The target is an Smr domain-containing protein from a Chloroflexota bacterium, possibly just one domain of it: MADLGTPGEPVLDLHGLRVAEAVRRTNGFLFGEQARGTISVRIVTGHGTGAVKEAIRELLRGHPAVASARPALRTDAAMLVLLKPPRAGRRP

The site is a mostly helical surface, and the binder is a 126-residue nanobody that starts as: QVQLVESGGGLVQAGGSLRLSCAASGNLSRFLIVGWYRQTPGSQRELVATIILVKSKDAGNTNYVDSVKGRFTISGDNAKNTVYLQMSSLKPEDTAVYYCNLLDVDISKGEIYDYWGQGTQVTVSS

Computed backbone of the complex, before any changes:
């Protein structure tokens, strides 16, 4: 899964999903990766009618785990997302 | 709870127009994705159009399946909690049961609530 982004960054592939499932999976993915301390992720929305792409763009725009999001350099069907650090946790 | 009621279907001659309405009741989050889907017997529901509604914004992004672009328009009326599908230049192949779908997105709770209406029949005669 190498490309123009960070090598080894997590990728969520939403290709072929209905809007409801795409939104559900993206929301869980963003919070889950934030909790793991992941710095950046890539989200692939595919082409379709554009409904998934626009739903995900709006979700990212307002998402509390997201520091920034922008289209990937090689395609507008993928988003590069920088995550905010996780909330301060306790140490054992 | 949220309930959806579709209306505005019926029988119309090819080339005619109809306006479908989808009225939502109940408490809704600030982030909604509303779609119209259609289904013929023996087939899966297919997406027709979507609109994204965010309470702090005046306009929502819209998307359409290619077969209806230029003929159908989806719009929302936040004051009435209602989404419309204006259907123009109707063709016999638009004949289907049309369903309203509302995704109520609660980001912070990680909840996406998926609501469907009961459907309204649209029949386009040649």

Numbering runs sequentially along each chain, with no antibody scheme. On the target, one helical stretch presents V19, A20, V23, R24, N27 and F31, and another presents A51, E54, A55, E58 and L59. Loop residues including R18, H63 and P64 border them.

All structures and binding effects here are computed, and only experiments could confirm them. Each mutant is built on the best design so far, called the reference. Swapped residues always belong to the binder and the residues they touch to the target, which matters because both chains have an F31.

S108→A + I112→V alters CDR3. S108 has no steady contact, while I112 rests against R24 and makes a backbone hydrogen bond with it. Predicted affinity increases, and the mutant becomes the reference. V112 keeps both interactions and adds V23, while A108 stays clear of the target. The shorter side chain may seat better against the helix, though neither swap is tested alone.

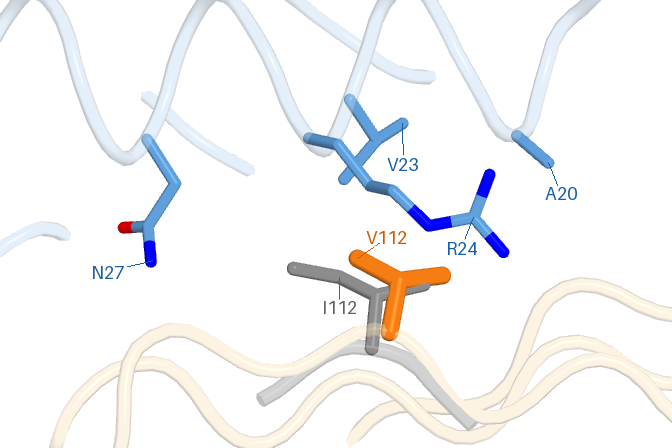
I112→V beside target A20, V23, R24 and N27, with the old side chain gray, the new one orange and target residues blue. These views use one predicted model apiece and draw its polar contacts as dashes; the text goes by what most predictions agree on, which may be fewer bonds.

In V54→I + I107→V, CDR2's V54 starts against E58. CDR3's I107 touches target F31, L59, H63 and P64 and has a backbone hydrogen bond with N27. This mutant should bind less avidly than the reference. I54 still meets E58, but V107 no longer reaches L59, a loss of nonpolar contact that may explain the decline.

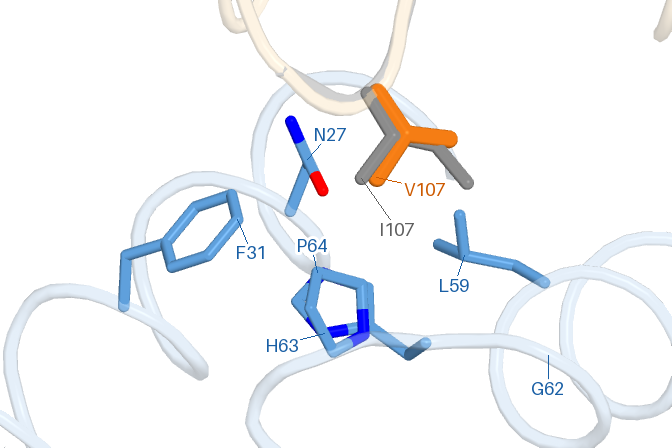
I107→V with target N27, F31, L59, H63 and P64.

I33→V + I52→V shortens CDR1's I33, which lies against V19 and A55, and CDR2's I52, which lies against E54 and E58. The pair is a predicted loser by a wide margin. V33 only grazes its former partners, and V52 trades E54 for A55. In this pose, the trimmed side chains probably leave the interface underfilled.

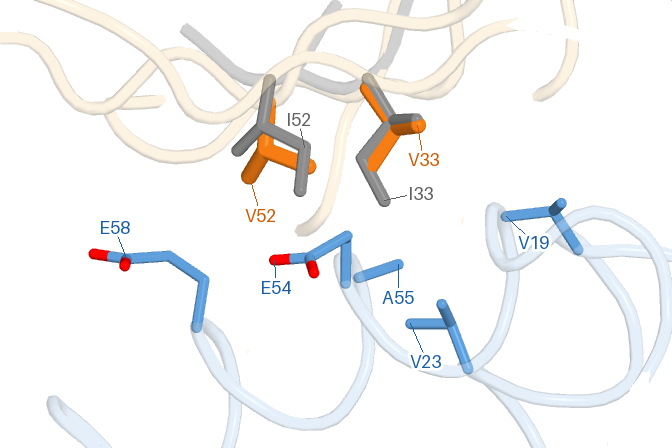
I52→V and I33→V with target V19, V23, E54, A55 and E58.

R30→S + I107→T changes R30, a CDR1 residue with no steady contact, along with I107 on the patch formed by target F31, L59, H63 and P64. Versus the reference, it is predicted to bind far worse. S30 makes no steady contact either, while T107 merely brushes the patch and loses the N27 hydrogen bond. That weakened CDR3 contact is a plausible cause.

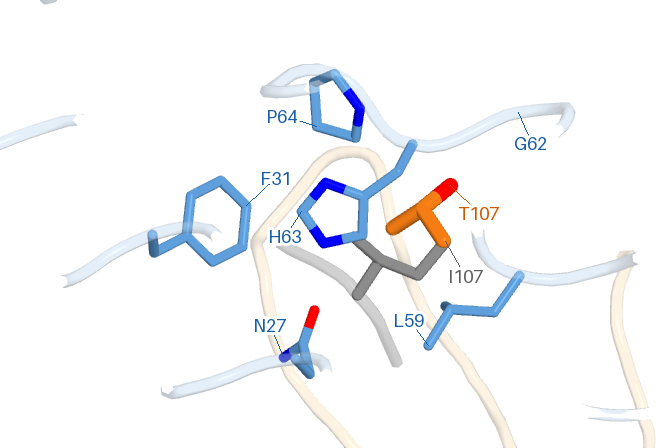
I107→T with target N27, F31, L59, H63 and P64.

I33→V + I107→V trims the isoleucine against V19 and A55 and the one spanning target F31, L59, H63 and P64. The modelled grip is greatly loosened. V33 hardly reaches the target, and V107 retains only H63 and P64, without the N27 bond. Thinning two separate contact areas probably compounds the cost.

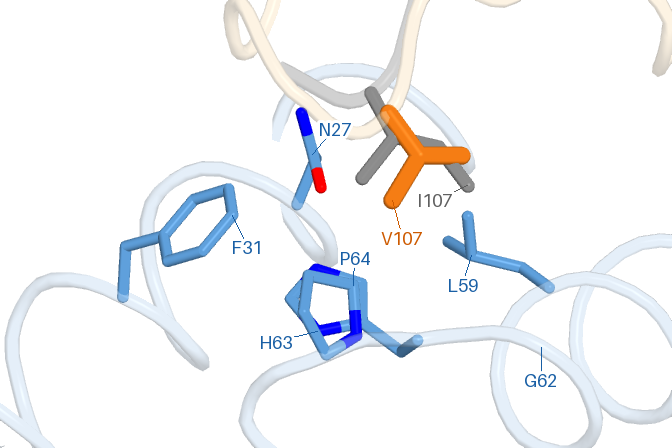
I107→V with target N27, F31, L59, H63 and P64.

I33→V + I54's predecessor swap, V54→I, shortens the side chain at V19 and A55 and lengthens the one at E58. This renders the binder much less sticky in the model. V33 just skims V19 and I54 just skims E58, and a new hydrogen bond from binder N61 to E58 apparently cannot compensate. All the mutants with V33 so far lose snug contact with V19, suggesting that this pose needs isoleucine's reach.

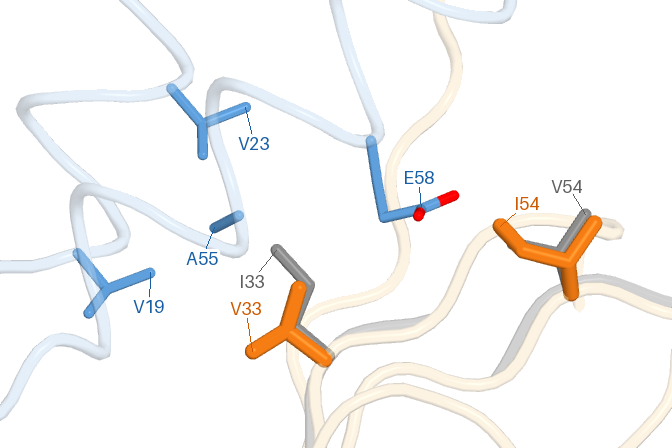
I33→V and V54→I with target V19, V23, A55 and E58.

F31→Y + V54→F enlarges the binder's F31, which sits in CDR1 against E58 and L59, and V54, which also touches E58. Predicted affinity decreases sharply. The mutant has no reliable placement, so its contacts cannot be read. An added hydroxyl and a new ring may crowd the same stretch of helix.

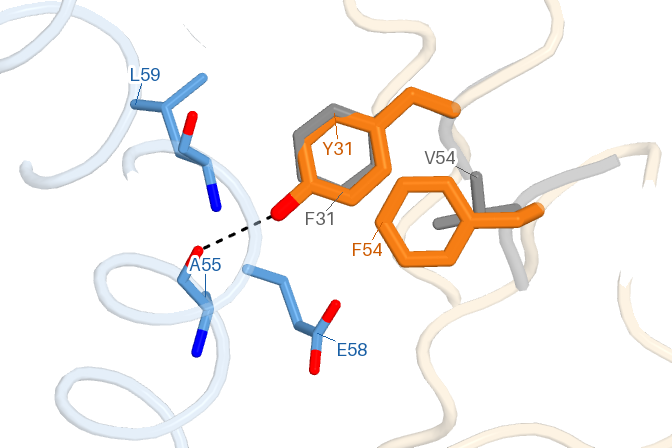
F31→Y and V54→F with target A55, E58 and L59.

V54→D + I107→W replaces the valine against E58 and the isoleucine on the patch around H63 and P64. The mutant should bind far less avidly than the reference. Its position on the target is uncertain. Aspartate could repel E58, and tryptophan may be too bulky for the patch.

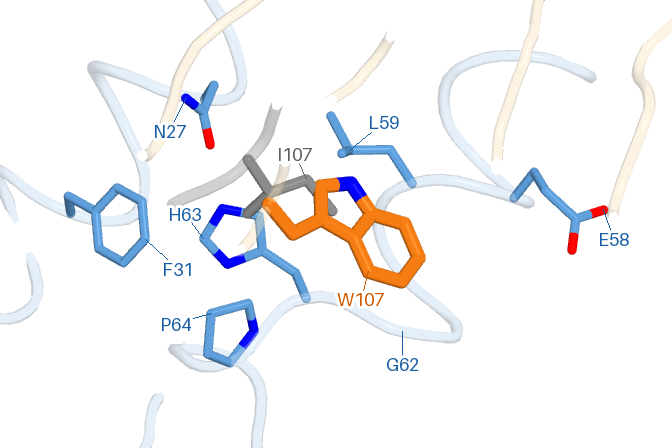
I107→W with target N27, F31, L59, H63 and P64.

I52→R + G110→T changes I52, which rests against E54 and E58, and CDR3's G110, which lightly touches N27. It counts as a heavy loser for predicted binding. No trustworthy pose emerges, even though arginine complements the glutamates in charge. It may not fit there, or the loop may need glycine's flexibility.

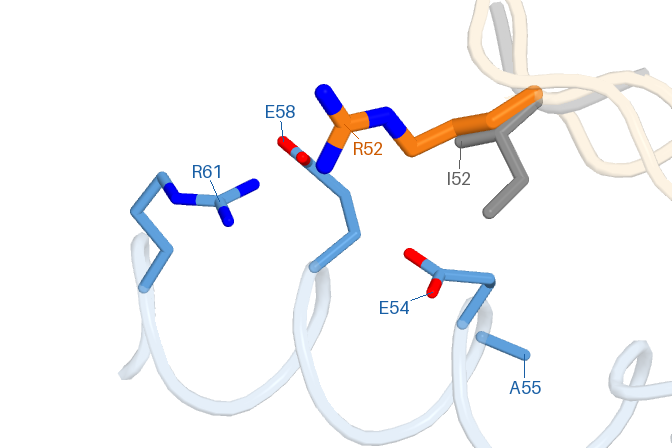
I52→R, overlaid on the reference pose, with target E54, A55, E58 and R61.

F31→Y + D114→G alters the binder's ring against E58 and L59 and a CDR3 aspartate that grazes A20 and R24. Versus the reference, computed binding is far worse. The model cannot place this mutant with confidence. Both tyrosine mutants share that result, hinting that the hydroxyl is unwelcome, although losing an acid near R24 could also matter.

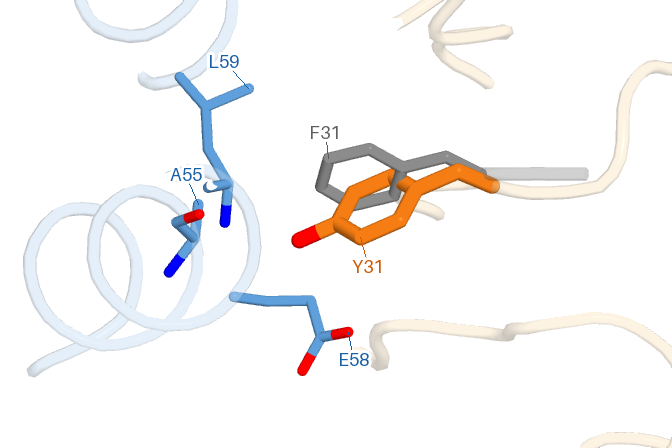
F31→Y, overlaid on the reference pose, with target A55, E58 and L59.

R30→Y + L103→N replaces R30, which has no steady partner, and CDR3's L103, which covers V19 and A20. The predicted grip is much loosened. Y30 finds no steady partner either, and N103 keeps only a faint touch on A20. A polar amide is probably a poor cover for these nonpolar residues.

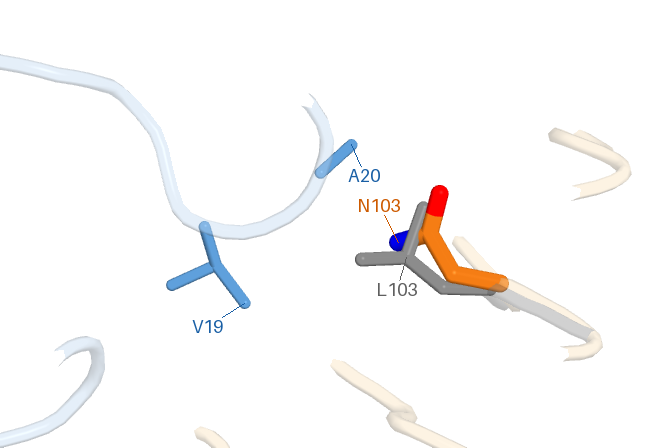
L103→N with target V19 and A20.

I107→E + V112→S makes two CDR3 positions polar. I107 touches target F31, L59, H63 and P64 and bonds to N27, while V112 touches V23 and R24 and bonds to the latter. The binder is predicted to become stickier, and this mutant is the new reference.

The pose shifts. E107 keeps only H63 and P64, S112 keeps only R24, and both backbone hydrogen bonds go. Binder I52 leaves E54 and E58, and binder N61 loses its bond to E54. In exchange, binder R30 hydrogen-bonds to the backbone of L59 and lies against G62, and binder F31 reaches V23. The gain seems to come from this reseating, which cannot be assigned to either swap alone.

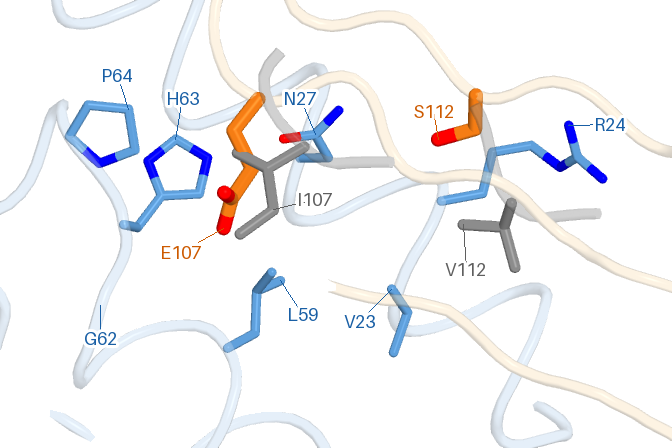
I107→E and V112→S with target V23, R24, N27, L59, H63 and P64.

R30→L + S112→G changes R30, now engaged with L59 and G62, and S112, which sits against R24. Predicted affinity decreases steeply. No dependable pose is found. Leucine's side chain cannot donate a hydrogen bond to the target backbone, and glycine may make CDR3 too flexible.

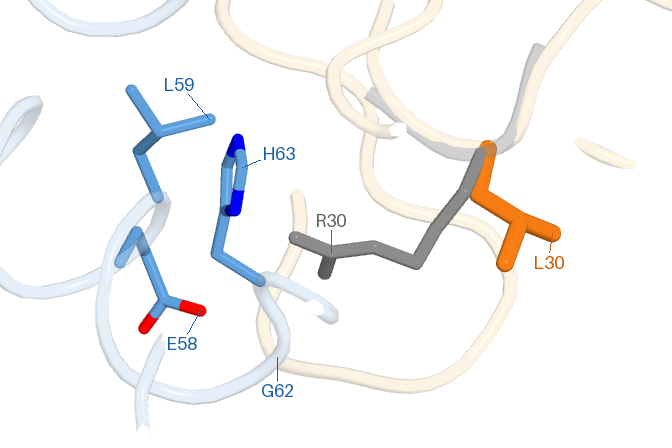
R30→L, overlaid on the reference pose, with target E58, L59, G62 and H63.

F31→V + K57→G replaces the binder's ring against V23, E58 and L59, and CDR2's K57, which forms a salt bridge with E58 but lies near the like-charged R61. The mutant should bind much less avidly. It has no convincing placement, probably because removing both the ring and the salt bridge outweighs any relief of repulsion.

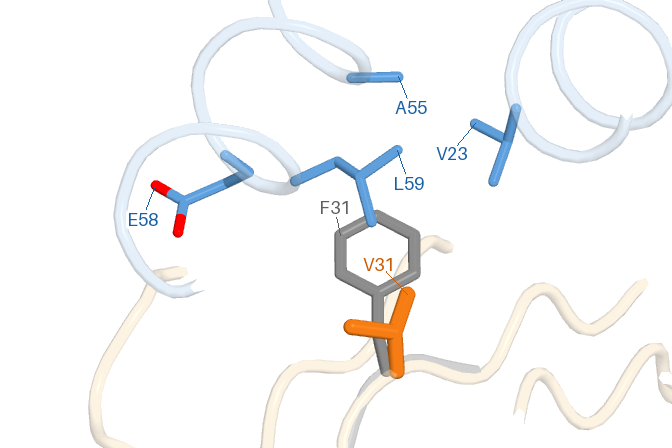
F31→V, overlaid on the reference pose, with target V23, A55, E58 and L59.

I33→V + K109→R changes I33, which now touches V19, A20 and V23, and CDR3's K109, which grazes target F31. The pair is a predicted winner and becomes the reference. V33 keeps A20 and V23, while R109 still only grazes target F31. In the binder, T50 picks up V19, framework L47 meets R18, and N61 hydrogen-bonds to the backbone of E54. The shifted pose seems to accommodate a valine that the earlier pose did not, though R109 may contribute.

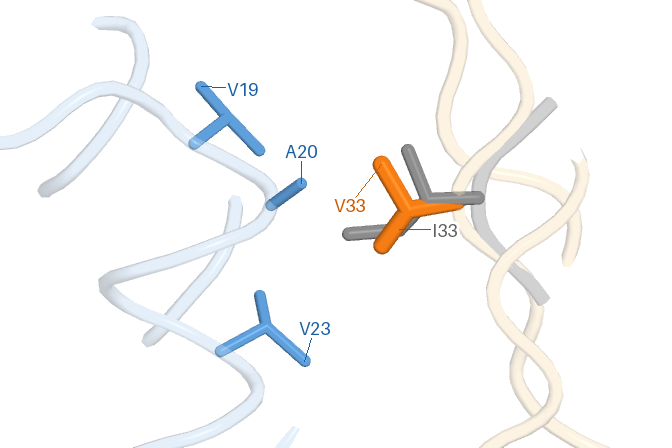
I33→V with target V19, A20 and V23.

F31→N + S112→H replaces the binder's ring against V23, E58 and L59 and the serine against R24. Versus the reference, predicted binding is far worse. The model settles on no reliable pose. Asparagine likely cannot supply the ring's nonpolar surface, and histidine may crowd R24.

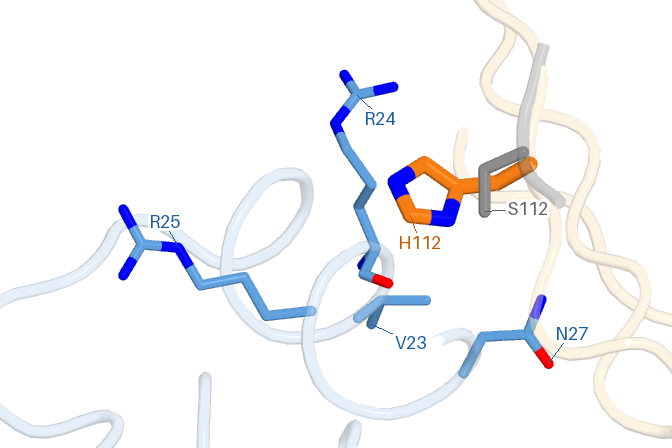
S112→H, overlaid on the reference pose, with target V23, R24, R25 and N27.

The best design overall carries I33→V + I107→E + S108→A + K109→R + I112→S. It is predicted to bind far better than the start, with a confidently modelled interface: QVQLVESGGGLVQAGGSLRLSCAASGNLSRFLVVGWYRQTPGSQRELVATIILVKSKDAGNTNYVDSVKGRFTISGDNAKNTVYLQMSSLKPEDTAVYYCNLLDVDEARGESYDYWGQGTQVTVSS

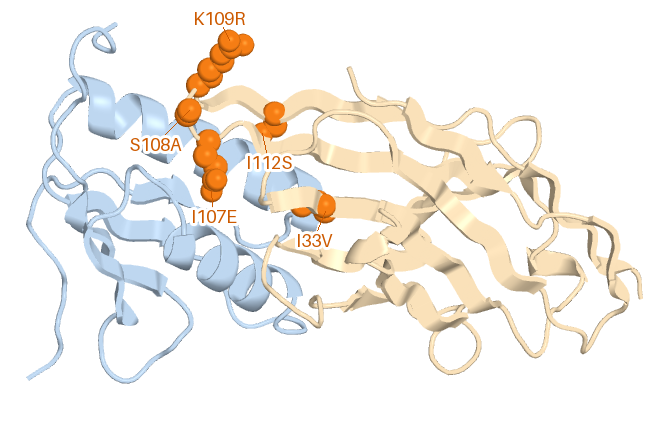
The final complex, with the target pale blue, the binder pale orange and side chains that differ from the start as orange spheres.

The predictions favor a nonpolar center on this target. Binder F31 spans V23, E58 and L59, V33 covers A20 and V23, and L103 meets A20 and R24. Modest aliphatic side chains at binder 52 and 54 lie against A55 and E58.

Around that center, they favor polar partners. Binder R30 hydrogen-bonds to the backbone of L59 and G62, and binder K57 and D114 form salt bridges with E58 and R24. The CDR3 backbone bonds to N27 and R90, with binder E107 beside H63 and P64 and a small serine at 112 beside R24.

The predictions disfavor replacing binder F31, making 103 polar, putting a large residue at 52, 54 or 107, and removing R30 once it is engaged, though all of this evidence comes from paired swaps. The preferred size at 33 appears to depend on the pose, with isoleucine favored before the shift and valine suiting it afterward.